A nanobody against a bacterial Arm DNA-binding domain

An arginine stands on a helix of the target, offering a binder both a positively charged tip to pair with and a long stem to lean against. The target is an Arm DNA-binding domain-containing protein from Bacteroidota, and the sequence used may be just one domain of it. Nothing described here was made or tested, and all structures and binding effects are predictions.

Target: MLEKSFGLLYYLKQTKNQKNENRYIYLRITVDGERREISTKRQWISDQWNAQLGRTTGISEEAKELHSYLDLVSVKVYRAKTKLLEDNKPVTAENIKDVLIGKDEKKFHHGSISTS

Starting nanobody: DVQLVESGGGSVQAGGSLRLSCAASGRTSGIEIMAWFRQAPGKEREFVVAIDLSDGFTSYADSVKGRFTISVDNAKDTVYLQMNSLKPEDTAVYYCAALAKDEETGSFEAYWGLGTQVTVSS

Computed backbone of the complex, before any changes:
């Protein structure tokens, strides 16, 4: 069984403006070079972001709350990876993303009678 | 909103045991993950353990495997952390955390308790 690389990075999504503004924070999941991204639906001002660490540069209560939120999202991502391993399913960025966002394989089979 | 209240912290000698509790109240039906984090003075907050409430699956940090056990009562409003064979390195403020999905926004929301102090003396 080959070991696969796995990485998480939180980053600010580029916008057309590129100016110092609030930008959405995205999570990048990387497995053996394959990447998938998910919006955290949180924003942070771009000139207060450390891109290498994927964290804010601030120590305010808002920064601490954001960091705590990102930590919990990471727990959920690691849970998704572990679940794939235990179910003998391929650990890929796409599969982790699918587990994380709750995508059902039968969503469109049940779309008319489900919540959509 | 979800409110989390920790209890059970205290002081023990190395080798001792403590049991932490985290009671959740409010809109608890959306909670998917309950977790414990800890923070020692001068250090970053670190993951300790999480439980997936949908199937009871648990994930432990390597530093606590075999010594700590997370559990949930039948109502799933309270999680417990049984801490055995405690070491001075386990000294920290322990925070309960919950990750819930907000059905209106579709995003995850995190909730934190205020923490409970655990002190392990040699």
């Amino acid at each position: 069984m080959l070991e696969k690389s796995f990485g998480l990075l939180y980053y600010l999504k580029q916008t057309k403006n590129q100016k110092n503004e609030n930008r959405y924070i995205y999570l990048r999941i990387t497995v053996d070079g394959e990447r998938r991204e998910i919006s955290t639906k949180r924003q942070w001002i771009s000139d207060q972001w450390n891109a290498q660490l994927g964290r804010t540069t601030g120590i305010s209560e808002e920064a601490k709350e954001l960091h705590s939120y990102l930590d919990l999202v990471s727990v959920k991502v690691y849970r998704a990876k572990t679940k794939l391993l235990e179910d003998n399913k391929p650990v890929t960025a796409e599969n982790i993303k699918d587990v994380l966002i709750g995508k059902d394989e039968k969503k469109f089979h049940h779309g008319s009678i489900s919540t959509s | 909103d979800v409110q989390l209240v920790e209890s059970g912290g205290g002081s023990v000698q190395a080798g001792g045991s403590l049991r932490l509790s985290c009671a959740a109240s409010g809109r608890t039906s959306g909670i998917e993950i309950m977790a414990w984090f800890r923070q020692a003075p001068g250090k970053e907050r670190e993951f300790v353990v999480a439980i997936d409430l949908s199937d009871g699956f648990t994930s432990y940090a390597d530093s606590v495997k075999g010594r700590f056990t997370i559990s949930v009562d039948n109502a799933k409003d309270t999680v417990y952390l049984q801490m055995n064979s405690l070491k001075p390195e386990d000294t920290a403020v322990y925070y309960c955390a919950a990750l819930a999905k907000d059905e209106e926004t579709g995003s995850f929301e995190a909730y934190w308790g205020l923490g409970t102090q655990v002190t392990v003396s040699s």

Numbering runs sequentially along each chain, without an antibody scheme. At the start, the binder's CDR2 gathered around that arginine, Arg79, while CDR1 met the target's Lys76. CDR3 and several aromatic framework residues covered the same helix around Tyr69, Leu72 and Val75. Every replacement was made in the binder, and each mutant was compared with the template, meaning the best design up to that point.

The first mutant combined I33V and L99I, and was predicted to bind worse. In the template, Ile33 of CDR1 rested on the target's Lys76, and Leu99 of CDR3 lay against Leu72 and Lys76. Shortening one and moving the branch of the other may have loosened this packing, but the mutant had no reliable placement and the effects could not be separated.

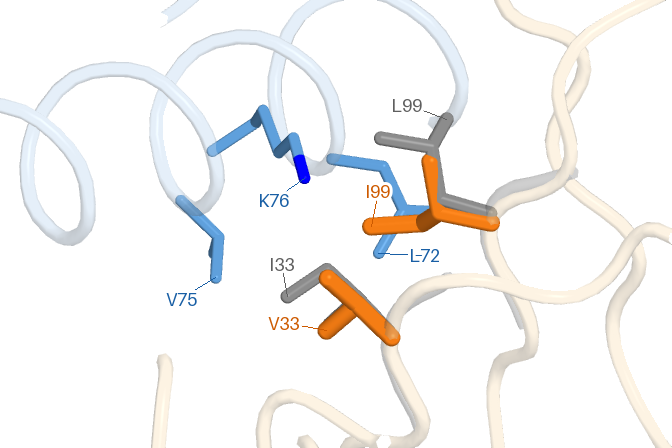
I33V and L99I laid onto the template's pose near Leu72, Val75 and Lys76, with old side chains in gray, new ones in orange and target residues in blue. Each close-up shows one of several predicted models, with close polar atoms joined by dashes; the text goes by what most predictions agree on, which may be fewer bonds.

L99P was predicted to weaken binding greatly. Proline shortens the reach that leucine had toward the target's Leu72 and Lys76, and it constrains the backbone. This CDR3 may have been unable to accommodate that, although no dependable pose emerged to show it.

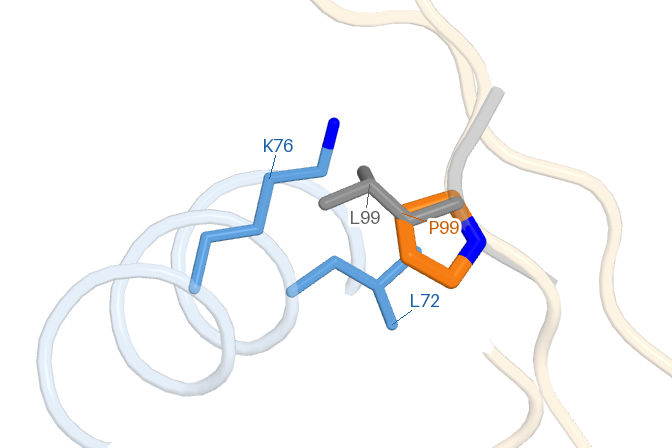
L99P beside the target's Leu72 and Lys76.

With I33W, predicted binding was weaker. A broad indole ring took the place of the compact isoleucine next to the target's Lys76. Crowding is a plausible cause, but the new contacts remained uncertain.

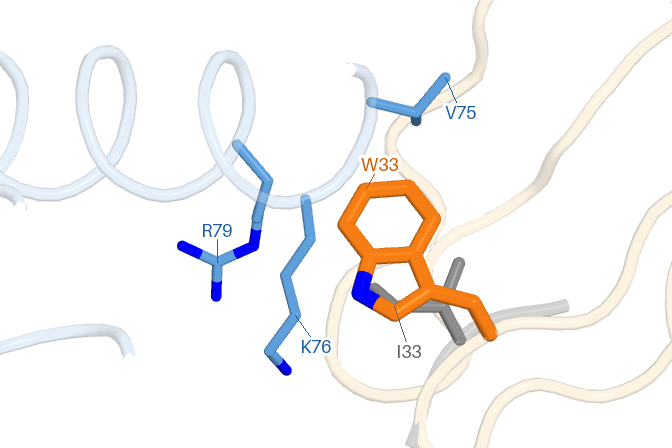
I33W with the target's Val75, Lys76 and Arg79.

D55K made a much poorer predicted binder. Asp55 in CDR2 had formed a salt bridge with the target's Arg79, and lysine reversed its charge. Losing that attraction, perhaps with added repulsion, could explain why the mutant found no convincing position on the target.

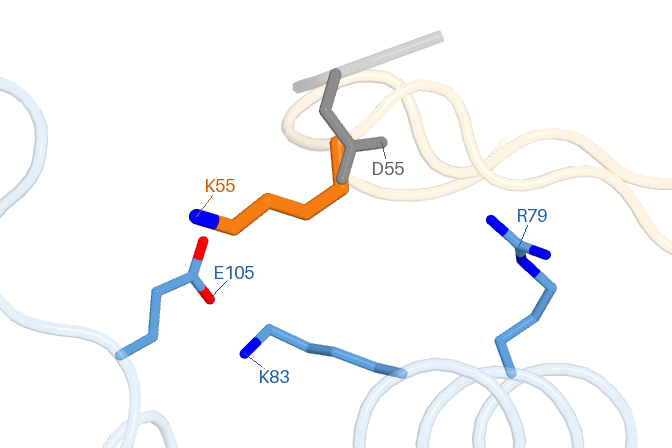
D55K near the target's Arg79, Lys83 and Glu105.

The predicted effect of L99I together with K101G was negative. The binder's Leu99 had packed against Leu72 and Lys76, whereas its Lys101, also in CDR3, only grazed the target's Ile101. Either the altered branching or the flexibility of glycine could have unsettled the loop, and the pose was too uncertain to say which.

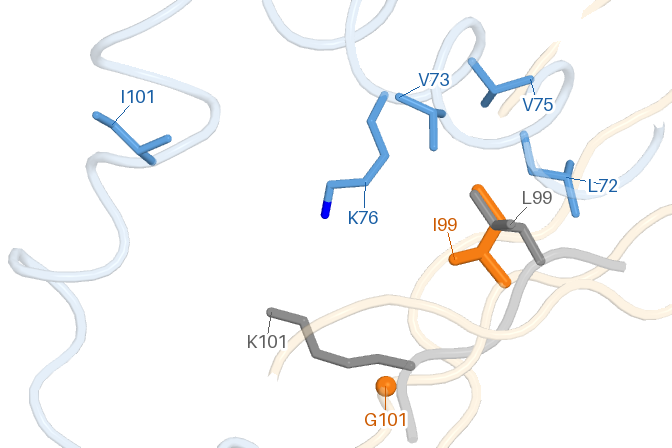
L99I and K101G with the target's Leu72, Val73, Val75, Lys76 and Ile101.

A mutant carrying D55N and A98Y was predicted to bind far worse. Asparagine kept the shape of Asp55 but lacked the charge for its salt bridge to the target's Arg79. In CDR3, tyrosine added a large ring where Ala98 had only brushed the target's Leu72. With no trustworthy pose, lost charge and added bulk both remained suspects.

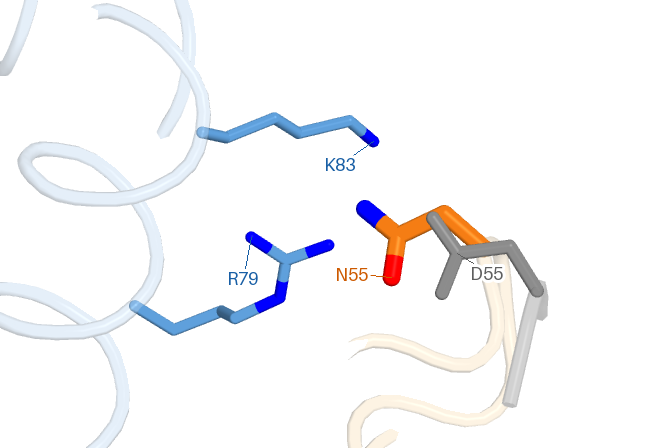
D55N laid onto the template's pose, beside the target's Arg79 and Lys83.

D52E with S107A was predicted to strengthen binding. In CDR2, Asp52 had packed against the target's Arg79 and paired with its charge. The longer Glu52 still leaned on Arg79 but formed its salt bridge with Lys76. In CDR3, Ser107 had scarcely met the target's Lys41 and Arg42, whereas Ala107 settled against Lys41. The binder's Phe108 also gained contact with Val73. Longer acidic reach and closer nonpolar packing may both have helped, and the pair was carried into the template.

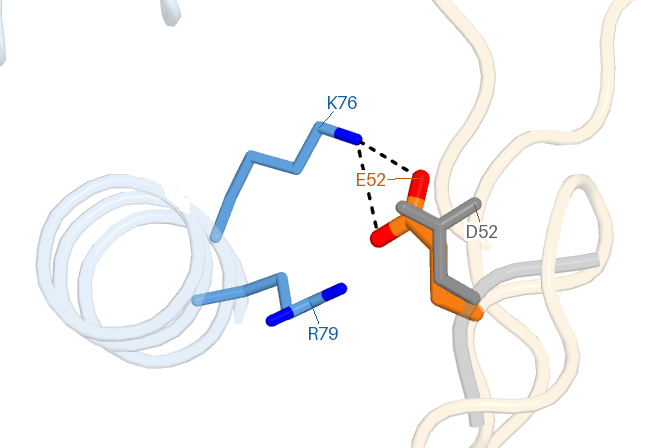
D52E with the target's Lys76 and Arg79.

L99I, now on its own, was predicted to bind worse than this new template. Leucine had reached both Leu72 and Lys76 of the target, but isoleucine kept only Leu72, and the nanobody sat in a different pose. Branching next to the backbone apparently suited this spot less well, even at the same size and hydrophobicity.

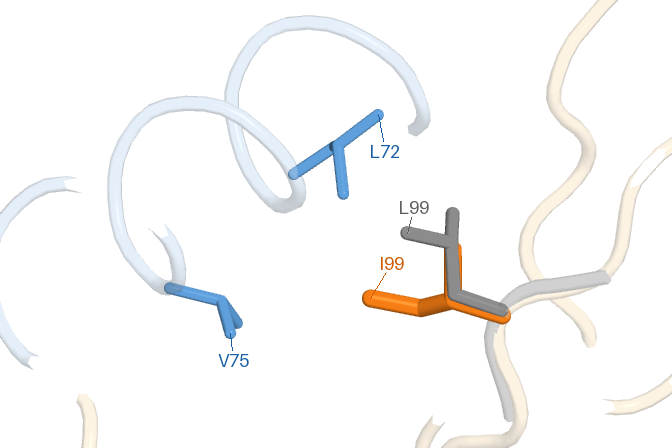
L99I near the target's Leu72 and Val75, with the template laid onto the mutant's pose.

Predicted binding was much weaker for L99V combined with F108M. The binder's Phe108 had spread its ring across the target's Tyr69, Val73 and Lys76 while its backbone hydrogen-bonded to Tyr69. Methionine has no such flat face, and valine offered less than Leu99 to the target's Leu72 and Lys76. CDR3 may have lost support at either position, as no firm placement was found.

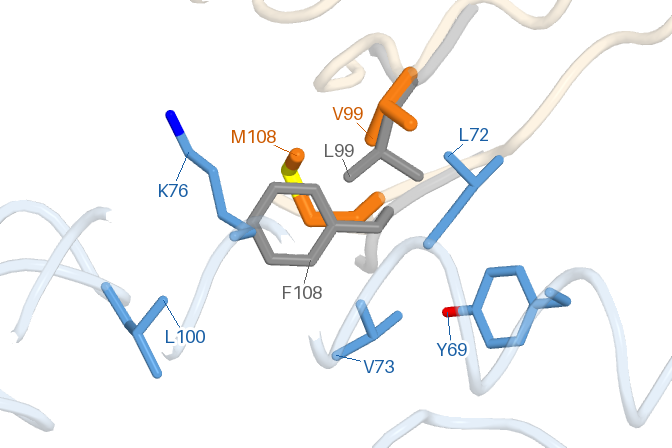
L99V and F108M laid onto the template's pose, with the target's Tyr69, Leu72, Val73, Lys76 and Leu100.

F57I had a strongly negative predicted effect. Phe57 in CDR2 had lain against the target's Arg79, and isoleucine still touched it, although the binder's Phe108 lost contact with Val73. These modest differences hardly account for so large a drop. One possibility is that an aromatic face suits arginine's flat, charged end better than an aliphatic group does.

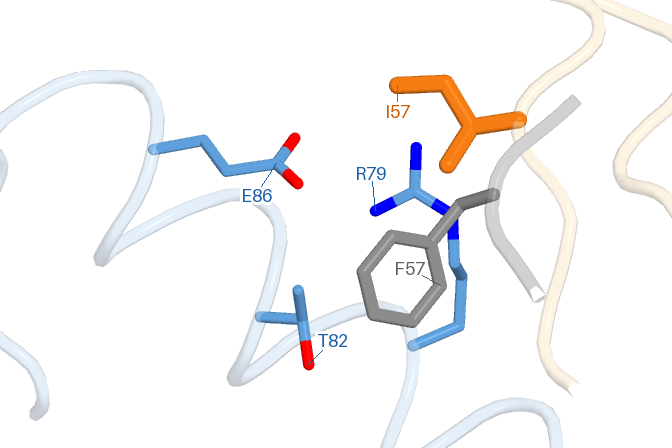
F57I beside the target's Arg79, Thr82 and Glu86.

E32D was predicted to weaken binding sharply. Glu32 in CDR1 had both packed against the target's Lys76 and formed a salt bridge with it. Aspartate keeps the charge but is one carbon shorter, so reach probably mattered, though the mutant's position could not be established.

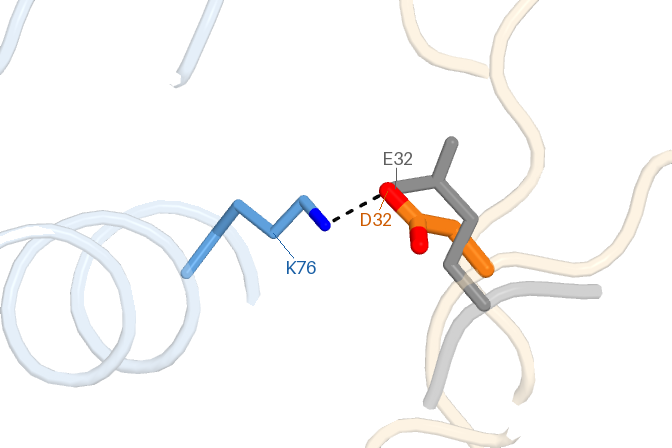
E32D next to the target's Lys76.

F108K was a far poorer predicted binder. It exchanged the ring that covered the target's Tyr69, Val73 and Lys76 for a flexible, positively charged chain. No credible pose resulted, but such a side chain would be expected to fit badly on a largely nonpolar patch bordered by another lysine.

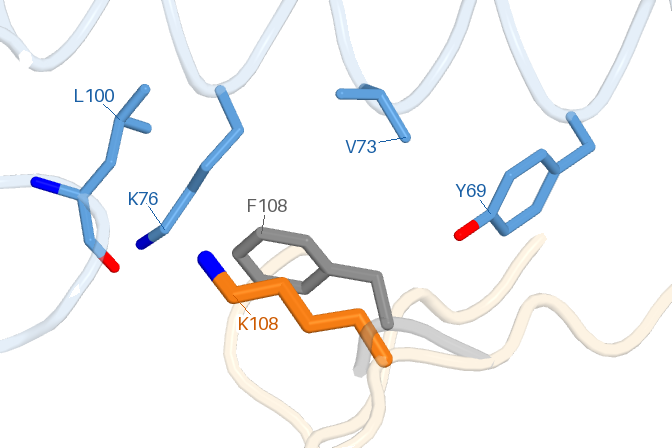
F108K laid onto the template's pose, among the target's Tyr69, Val73, Lys76 and Leu100.

K101W was predicted to bind far better. In the template, the binder's Lys101 hydrogen-bonded to the backbone of the target's Leu100. Tryptophan gave up that bond and packed against the target's Ile101. Covering a hydrophobic side chain with a large ring was probably worth more than the polar contact, and Trp101 joined the template.

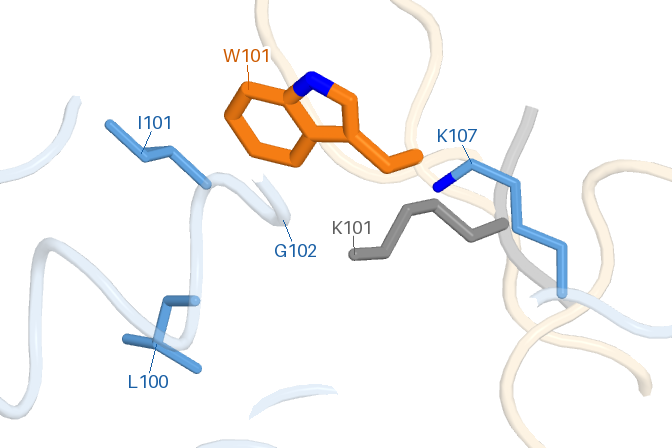
K101W with the target's Leu100, Ile101, Gly102 and Lys107.

Together, A35V and F57Y gave weaker predicted binding. In CDR1, Val35 packed against the target's Leu72, which alanine had only skimmed. Tyr57 kept phenylalanine's contact with Arg79 and added packing and a hydrogen bond to the target's Glu86. These gains did not explain the outcome, and neither replacement could be blamed individually. The template stayed as it was.

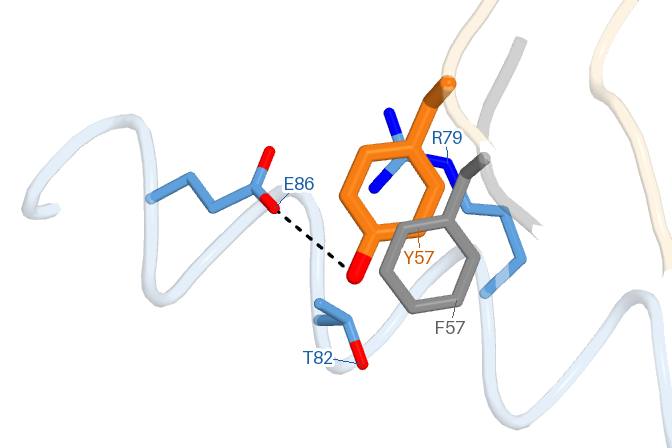
F57Y near the target's Arg79, Thr82 and Glu86.

L99P, tried again on the template that now held Glu52, Trp101 and Ala107, was predicted to strengthen binding. Leucine had been touching the target's Leu72, Val73 and Lys76, and proline kept Leu72 and Lys76 as the pose shifted. The binder's Ile33 gained packing on Arg79 and its Phe37 on Val75, while Glu52 moved its salt bridge from Lys76 to Arg79. The same replacement had been strongly unfavorable in the starting design, so the intervening changes may have allowed a seating that suited a compact, rigid residue. Pro99 was kept.

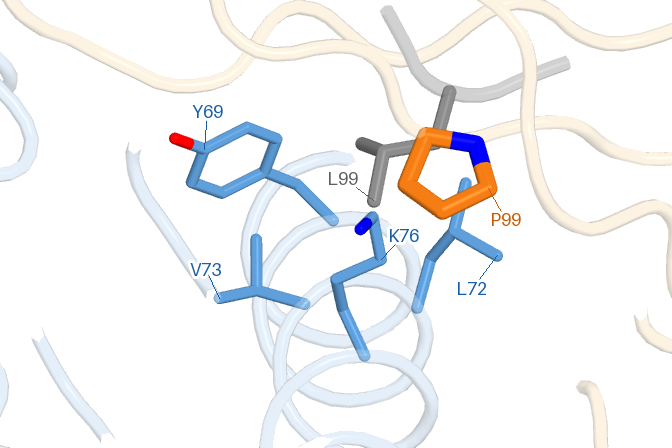
L99P with the target's Tyr69, Leu72, Val73 and Lys76.

For E52N, predicted binding was much weaker. Glu52 had by then formed salt bridges with the target's Arg79 and Lys83, whereas the shorter, neutral asparagine made only glancing contact with Arg79. Since both aspartate and glutamate had paired with basic residues here, the missing charge was a likely cause, perhaps compounded by lost reach.

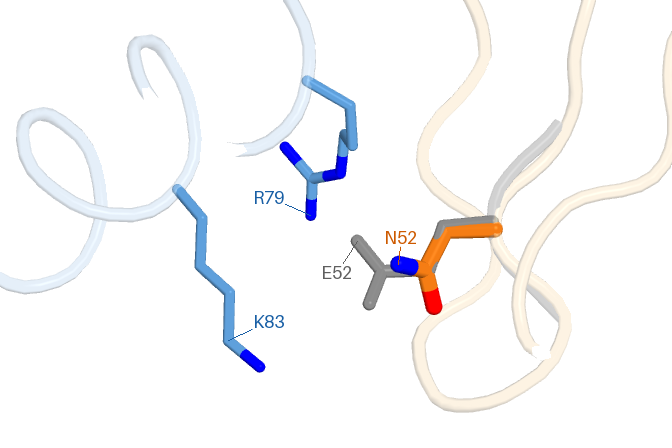
E52N beside the target's Arg79 and Lys83.

The best design overall carried D52E, L99P, K101W and S107A. It was predicted to bind far better than the starting nanobody, and its interface was modelled with confidence.

Final nanobody: DVQLVESGGGSVQAGGSLRLSCAASGRTSGIEIMAWFRQAPGKEREFVVAIELSDGFTSYADSVKGRFTISVDNAKDTVYLQMNSLKPEDTAVYYCAAPAWDEETGAFEAYWGLGTQVTVSS

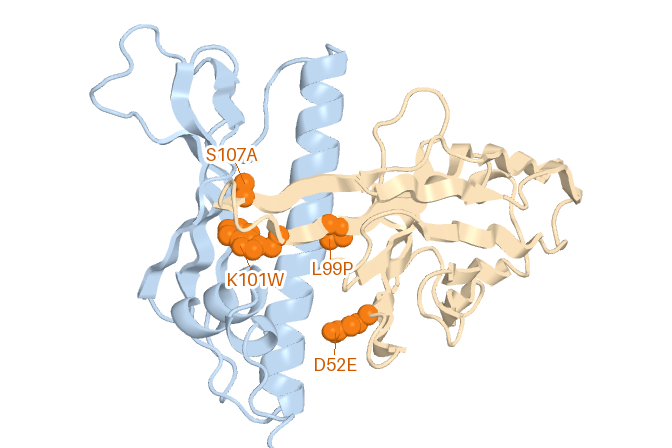
The whole final complex, with the target in pale blue, the binder in pale orange and side chains that differ from the start as orange spheres.

For this target, the predictions favor acidic side chains facing the basic stretch of the helix. That means glutamate at binder position 32 for Lys76, glutamate at 52 for Arg79 and Lys83, and aspartate at 55 for Arg79, even though the target's Glu86 lies nearby. Isoleucine at 33 and phenylalanine at 57 supply packing around those charges.

The nonpolar surface is best served, in these models, by rings. The binder's Phe108 covers the target's Tyr69, Val73, Lys76 and Leu100, and its Trp101 covers Ile38 and Ile101. Framework residues Phe37, Phe47 and Trp112 line the helix around Leu72 and Val75. Alanine fits at 107 against Lys41, though it was only introduced alongside Glu52. Position 99, over Leu72 and Lys76, favors leucine in the starting context and proline once the other replacements are present.

The predictions argue against shortening the acid at 32, removing or reversing the negative charges facing Arg79, giving up the aromatic rings at 57 and 108, putting tryptophan at 33, or placing isoleucine at 99.